Client: What is the target, and where does the binder sit?

Consultant: It is a bacterial aspartate dehydrogenase, possibly just one domain of it. The site combines loops, short stretches of strand and the start of a helix.

Client: Here is the target sequence: MTTTKLFKKKIPEQTYDKASQKPVIKASICNGEQIAGFKDLHTGKIEEVMLIKGPADLERFKKMYGIEDEIGKEY

And the starting minibinder: GPNLTEAEKERIRREVREFTEEKLEEYGAPEELKEFVRKKKDRYIERVIERAREMTAEEAIQWAQEFIEDFIKHFKNNPDELEEVIRRHRRQ

Here is the predicted structure of the unmutated complex.
């Protein structure tokens, strides 16, 4: 029983509306936080999704949403 | 993180501080950017140390160095944004 309970069916990747949102990392040198999320291209508001503490978190966020490109930082 | 020794934490501080100075000079950062980075980098380094729960010292150094280098490169190329960021942080 190695993975059966967590993967009864392969869970689909999460999605986002590519027409109205872009992935971003909200970053601050002052508080040391990087938060991955999605910026609404119309309003400029950022929906925060996930705290990024290191490269493994960034890789997980990219994989979860099928993001292959580098994600821009906003300061 | 919780698994870093005090010697490793000090190594992280030293190496990231030295790297920061090298990059400020290498990229010809304007004095305003140098002042801001020098003022803020130590708190950032401490946050990396606190949040490096699954990183080795080498990984934490690389992560911090890449962030600081990206920051310097970004604001060297975007001076209008730098003044806005500095203004925001004077109020915090």
């Amino acid at each position: 029983m190695t993975t059966t309970k967590l993967f009864k069916k392969k869970i689909p990747e999460q999605t986002y509306d590519k027409a109205s949102q872009k992935p971003v990392i909200k970053a601050s040198i002052c508080n040391g936080e990087q938060i991955a999320g999605f910026k609404d291209l119309h309003t400029g508001k950022i929906e925060e999704v996930m705290l990024i503490k290191g490269p493994a978190d960034l890789e997980r966020f990219k994989k979860m949403y099928g993001i292959e490109d580098e994600i821009g930082k906003e300061y | 993180g919780p698994n870093l020794t005090e010697a490793e934490k000090e190594r992280i501080r030293r190496e990231v501080r030295e790297f920061t100075e090298e990059k400020l000079e290498e990229y010809g950062a304007p004095e305003e950017l140098k002042e801001f980075v020098r003022k803020k980098k130590d708190r950032y380094i401490e946050r990396v140390i606190e949040r490096a729960r699954e990183m080795t010292a080498e990984e934490a150094i690389q992560w911090a160095q890449e962030f600081i280098e990206d920051f310097i490169k970004h604001f060297k190329n975007n001076p209008d944004e730098l003044e806005e960021v500095i203004r925001r942080h004077r109020r915090q």

How should I read the outcomes?

Consultant: Every structure and change in binding here is a computational prediction, not an experimental observation. Each candidate is made from the best design so far and compared with it.

Client: Give me a call on R53E: keep, cut, or indifferent?

Consultant: Keep; predicted binding improves. In a binder loop, R53 puts a positive charge beside the target's K53. Glutamate turns that likely repulsion into a salt bridge, and the mutation carries forward.

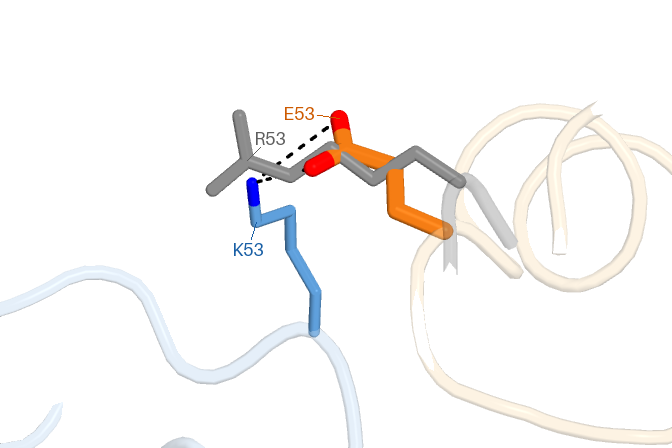
R53E beside target K53, with the old side chain gray, the new one orange and target residues blue. In every panel, a dashed line is a polar contact in that particular model; a bond that most other predictions lack is treated as absent in the text.

Client: Is R51L with F75H affinity-enhancing, affinity-reducing, or neutral?

Consultant: Affinity-enhancing, as modelled, so both carry forward. In binder helix 2, L51 still rests against target K53, while the salt bridge to target E33 passes from binder R51 to R47. In helix 3, H75 meets target Y75 as phenylalanine does. Neither mutation can be credited alone.

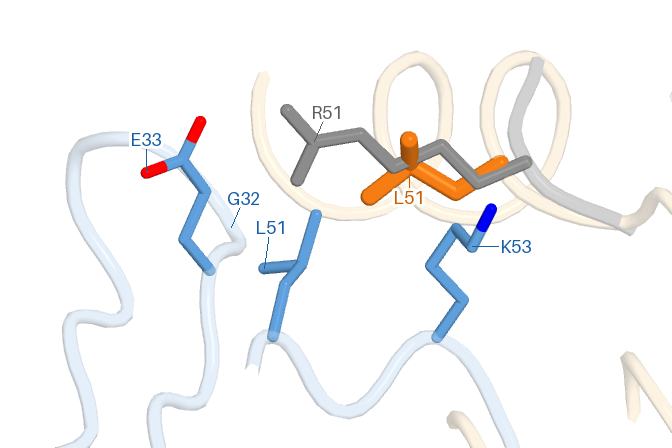
R51L with the target's G32, E33, L51 and K53.

Client: Does L51D push the binder's affinity up or down?

Consultant: Neither direction, the prediction suggests, so leucine stays. Aspartate keeps the contact with target K53, and binder R47 gains a hydrogen bond to the backbone of target N31. Position 51 apparently need not be hydrophobic.

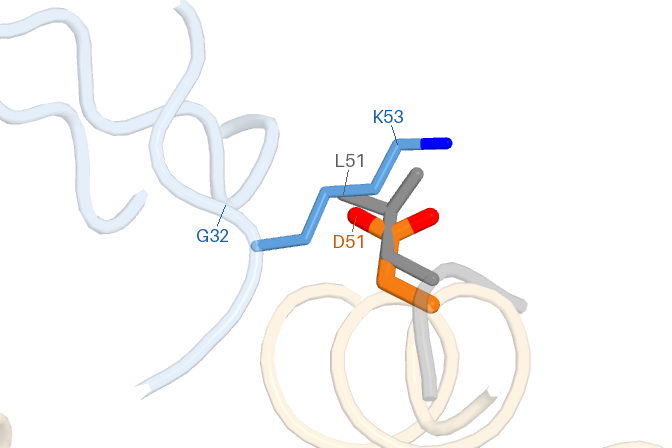
L51D with target G32 and K53.

Client: Could R47E with E53V weaken the interaction?

Consultant: Yes, the pair is predicted to weaken it and is dropped. Binder position 47, in helix 2, trades its contact with target G32 and salt bridge to E33 for a contact with N31. Valine loses the bridge to target K53, and binder E54 loses one to target R60. Lost charge pairing is a plausible cause, though the mutations' effects cannot be separated.

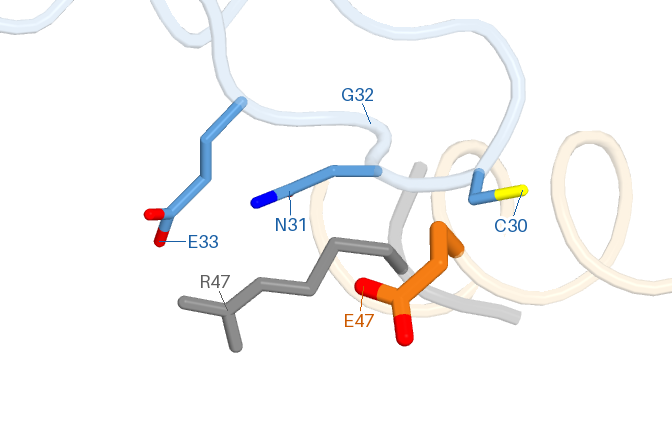
R47E with target C30, N31, G32 and E33.

Client: Can L51T be regarded as beneficial for engaging the target?

Consultant: No, it is predicted to be detrimental, so leucine stays. Threonine only grazes target K53, which both leucine and aspartate lie against. Its branching near the backbone may also suit the helix poorly.

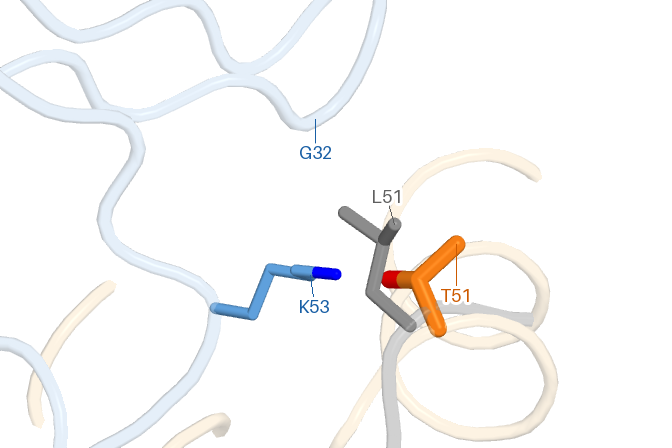
L51T with target G32 and K53.

Client: What is your call on F67S: keep, cut, or indifferent?

Consultant: Cut; computed binding worsens. From binder helix 3, F67 spreads across target A27, I29, Q34, K73 and Y75. Serine offers just a hydrogen bond to Q34, probably too little to replace the surface the ring covers.

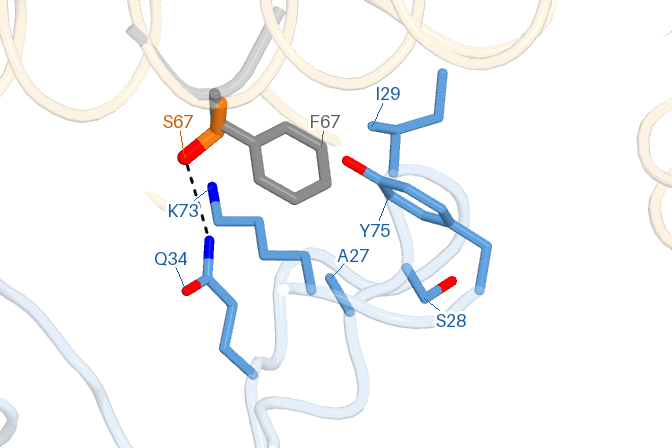
F67S with target A27, S28, I29, Q34, K73 and Y75.

Client: How would you classify the effect of F71L on affinity?

Consultant: Neutral, by prediction. At this helix 3 position, leucine contacts target I29 and Y75 just as phenylalanine does, so a smaller hydrophobic side chain seems sufficient. The best design so far retains F71.

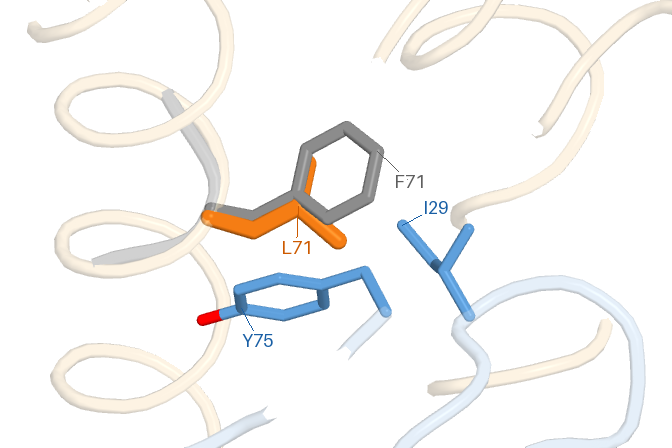
F71L with target I29 and Y75.

Client: I'd welcome your opinion on whether H75W moves affinity up or down.

Consultant: Down, in the model, so histidine stays. Tryptophan still meets target Y75, but binder V85 loses its contact with that tyrosine. The larger ring may crowd this corner.

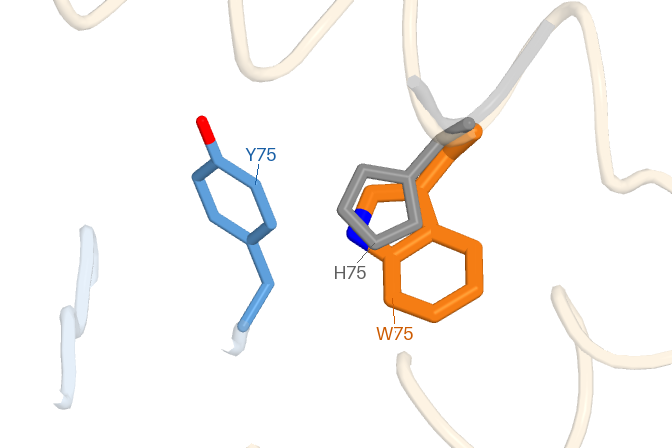
H75W with target Y75.

Client: Could Y44W weaken the interaction?

Consultant: Unlikely; it is predicted to strengthen it, and it carries forward. In binder helix 2, tyrosine lies against target I29 and G32. Tryptophan keeps both, reaches N31 and hydrogen-bonds to the backbone of I29. Nearby, binder K40 gains a hydrogen bond to the backbone of target C30, and binder R43 meets target N31, although some other contacts lapse. The broad indole ring, with its hydrogen-bond donor, seems to suit this target loop.

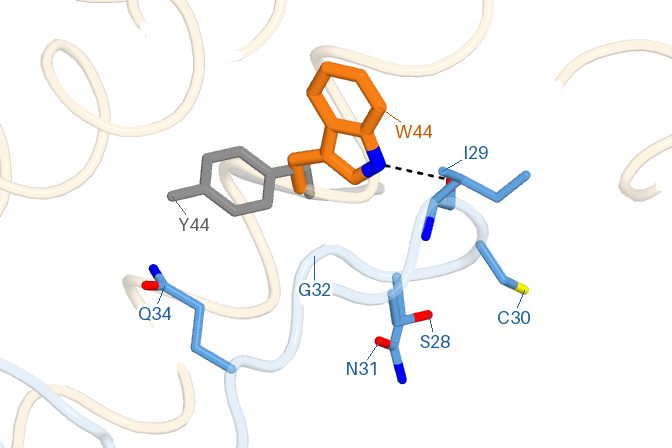
Y44W with target S28, I29, C30, N31, G32 and Q34.

Client: Is W44N together with W63T beneficial?

Consultant: No, the pair is predicted to be severely detrimental and is dropped. Asparagine retains only the contact with target G32, losing the backbone hydrogen bond. In binder helix 3, W63 covers target I52, G54, P55 and L58, whereas threonine merely skims that area. Removing both large rings probably leaves the interface poorly filled, but each mutation's share is unknown.

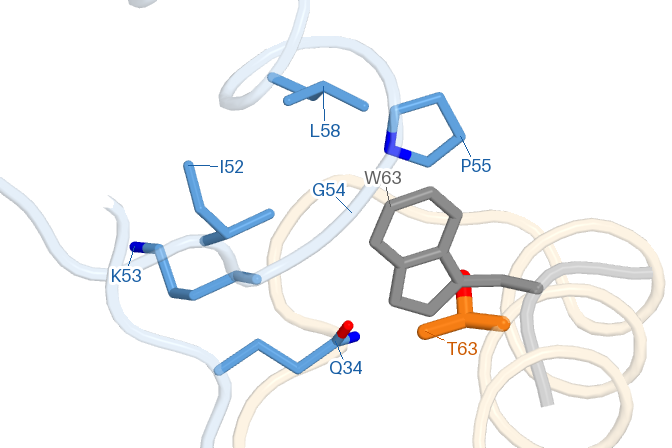
W63T with target Q34, I52, K53, G54, P55 and L58.

Client: Keep, cut, or indifferent on E66Q with H89D?

Consultant: Indifferent; predicted binding is flat, and neither carries forward. Binder position 66, in helix 3, has no lasting target contact with either side chain. In helix 4, H89 leans on target I29 while aspartate hardly reaches it, suggesting that this contact matters little.

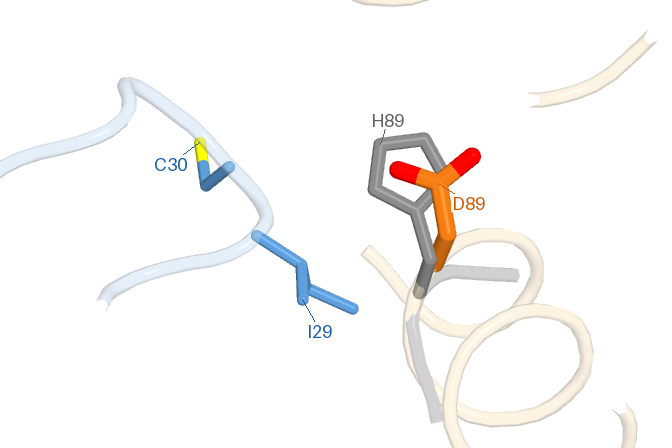
H89D with target I29 and C30.

Client: Would you class F67V as affinity-enhancing, affinity-reducing, or neutral?

Consultant: Strongly affinity-reducing in the prediction, so F67 stays. In the best design so far, its ring touches target A27, G32 and Q34; valine reaches only Q34. Binder K40 and W44 also lose their hydrogen bonds to the target backbone. As with serine, a small side chain appears unable to fill this space.

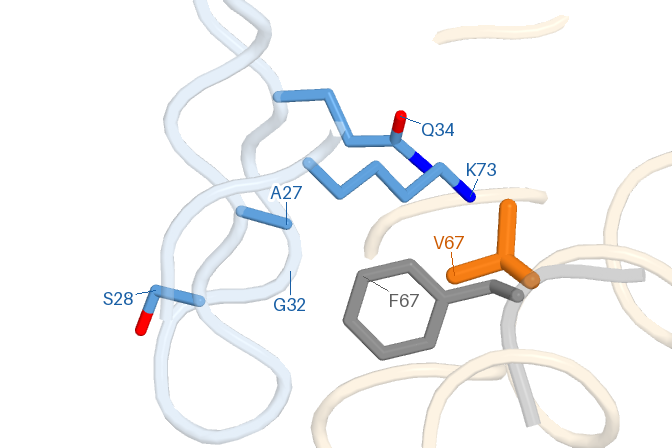
F67V with target A27, S28, G32, Q34 and K73.

Client: Which way does K40V push affinity?

Consultant: Neither way, it seems from the model, so K40 stays. This helix 2 lysine touches target C30 and hydrogen-bonds to its backbone, whereas valine just brushes target I29. That hydrogen bond looks dispensable.

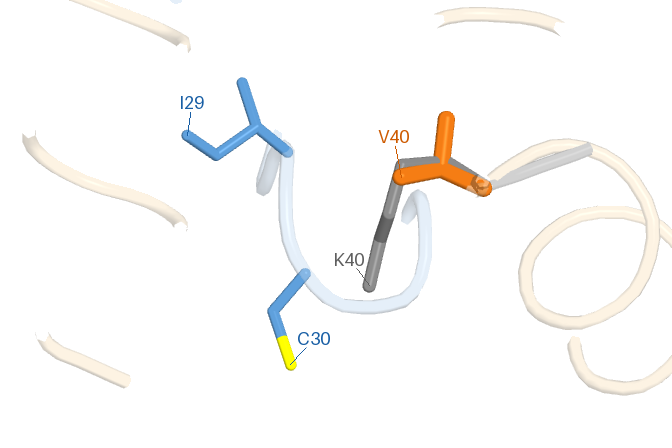
K40V with target I29 and C30.

Client: Might F36L weaken binding?

Consultant: Unlikely; binding is expected to stay similar. F36, in binder helix 2, sits against target I29, and leucine makes only glancing contact. The ring seems to contribute little, but without a gain, F36 remains.

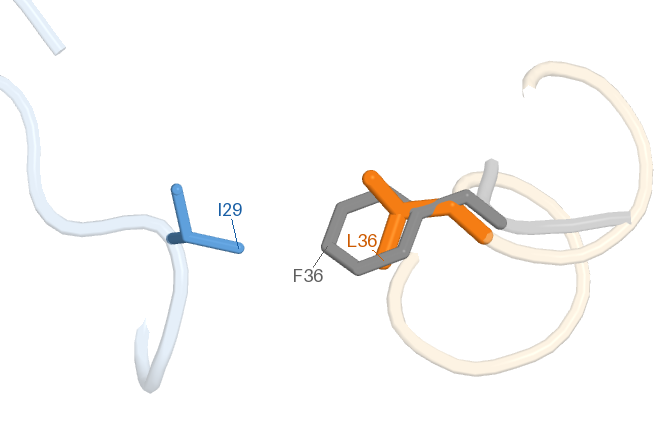
F36L with target I29.

Client: Can M55E be regarded as beneficial?

Consultant: No, it is predicted to be highly detrimental and is dropped. In the binder loop, M55 lies against target G54 and P55. The glutamate candidate cannot be placed reliably on the target, so its contacts cannot explain the result. A charge may be unwelcome where methionine makes nonpolar contact.

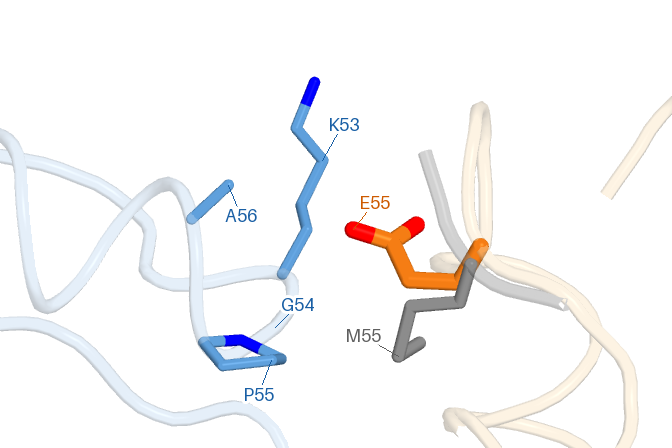
M55E laid onto the earlier design's pose, with target K53, G54, P55 and A56.

Client: And your call on M55R?

Consultant: Cut; modelled binding worsens. Arginine hydrogen-bonds to the backbone of target K53 but gives up methionine's contacts with G54 and P55. Binder E54 also loses its salt bridge to target R60. With both charges disfavored, position 55 appears to prefer a nonpolar side chain.

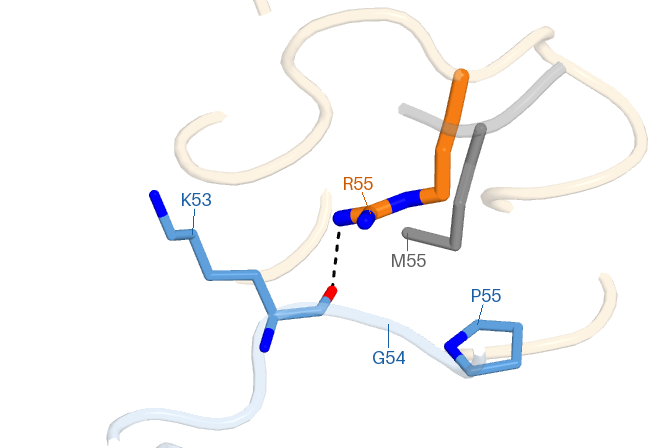
M55R with target K53, G54 and P55.

Client: Which design comes out best overall?

Consultant: The one carrying Y44W, R51L, R53E and F75H. Its predicted binding is far better than the starting design's, and its interface is modelled with confidence.

Its sequence is: GPNLTEAEKERIRREVREFTEEKLEEYGAPEELKEFVRKKKDRWIERVIELAEEMTAEEAIQWAQEFIEDFIKHHKNNPDELEEVIRRHRRQ

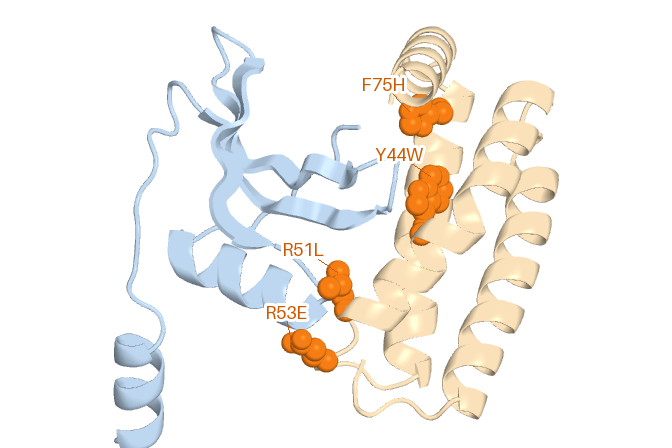
The whole final complex, with the target pale blue, the binder pale orange and side chains that differ from the start as orange spheres.

Client: So what does this target want from a binder?

Consultant: The predictions favor large aromatic side chains on the binder: W44 against the target's I29 to G32 stretch, and F67 over target A27, G32 and Q34. They also favor nonpolar M55 against target G54 and P55. Binder W63 probably helps there too, though it is never changed alone.

Around these, they favor complementary charge: binder E53 facing target K53 and, less certainly, binder R47 facing target E33. Binder position 51 accepts leucine or aspartate, and position 75 prefers histidine to tryptophan. Positions 36, 40, 66, 71 and 89 tolerate the mutations tried.

On the binder, the predictions argue against shrinking F67, charging position 55, putting threonine at 51, replacing W44 and W63 together with small side chains, or giving up the salt bridges at 47 and 53 together.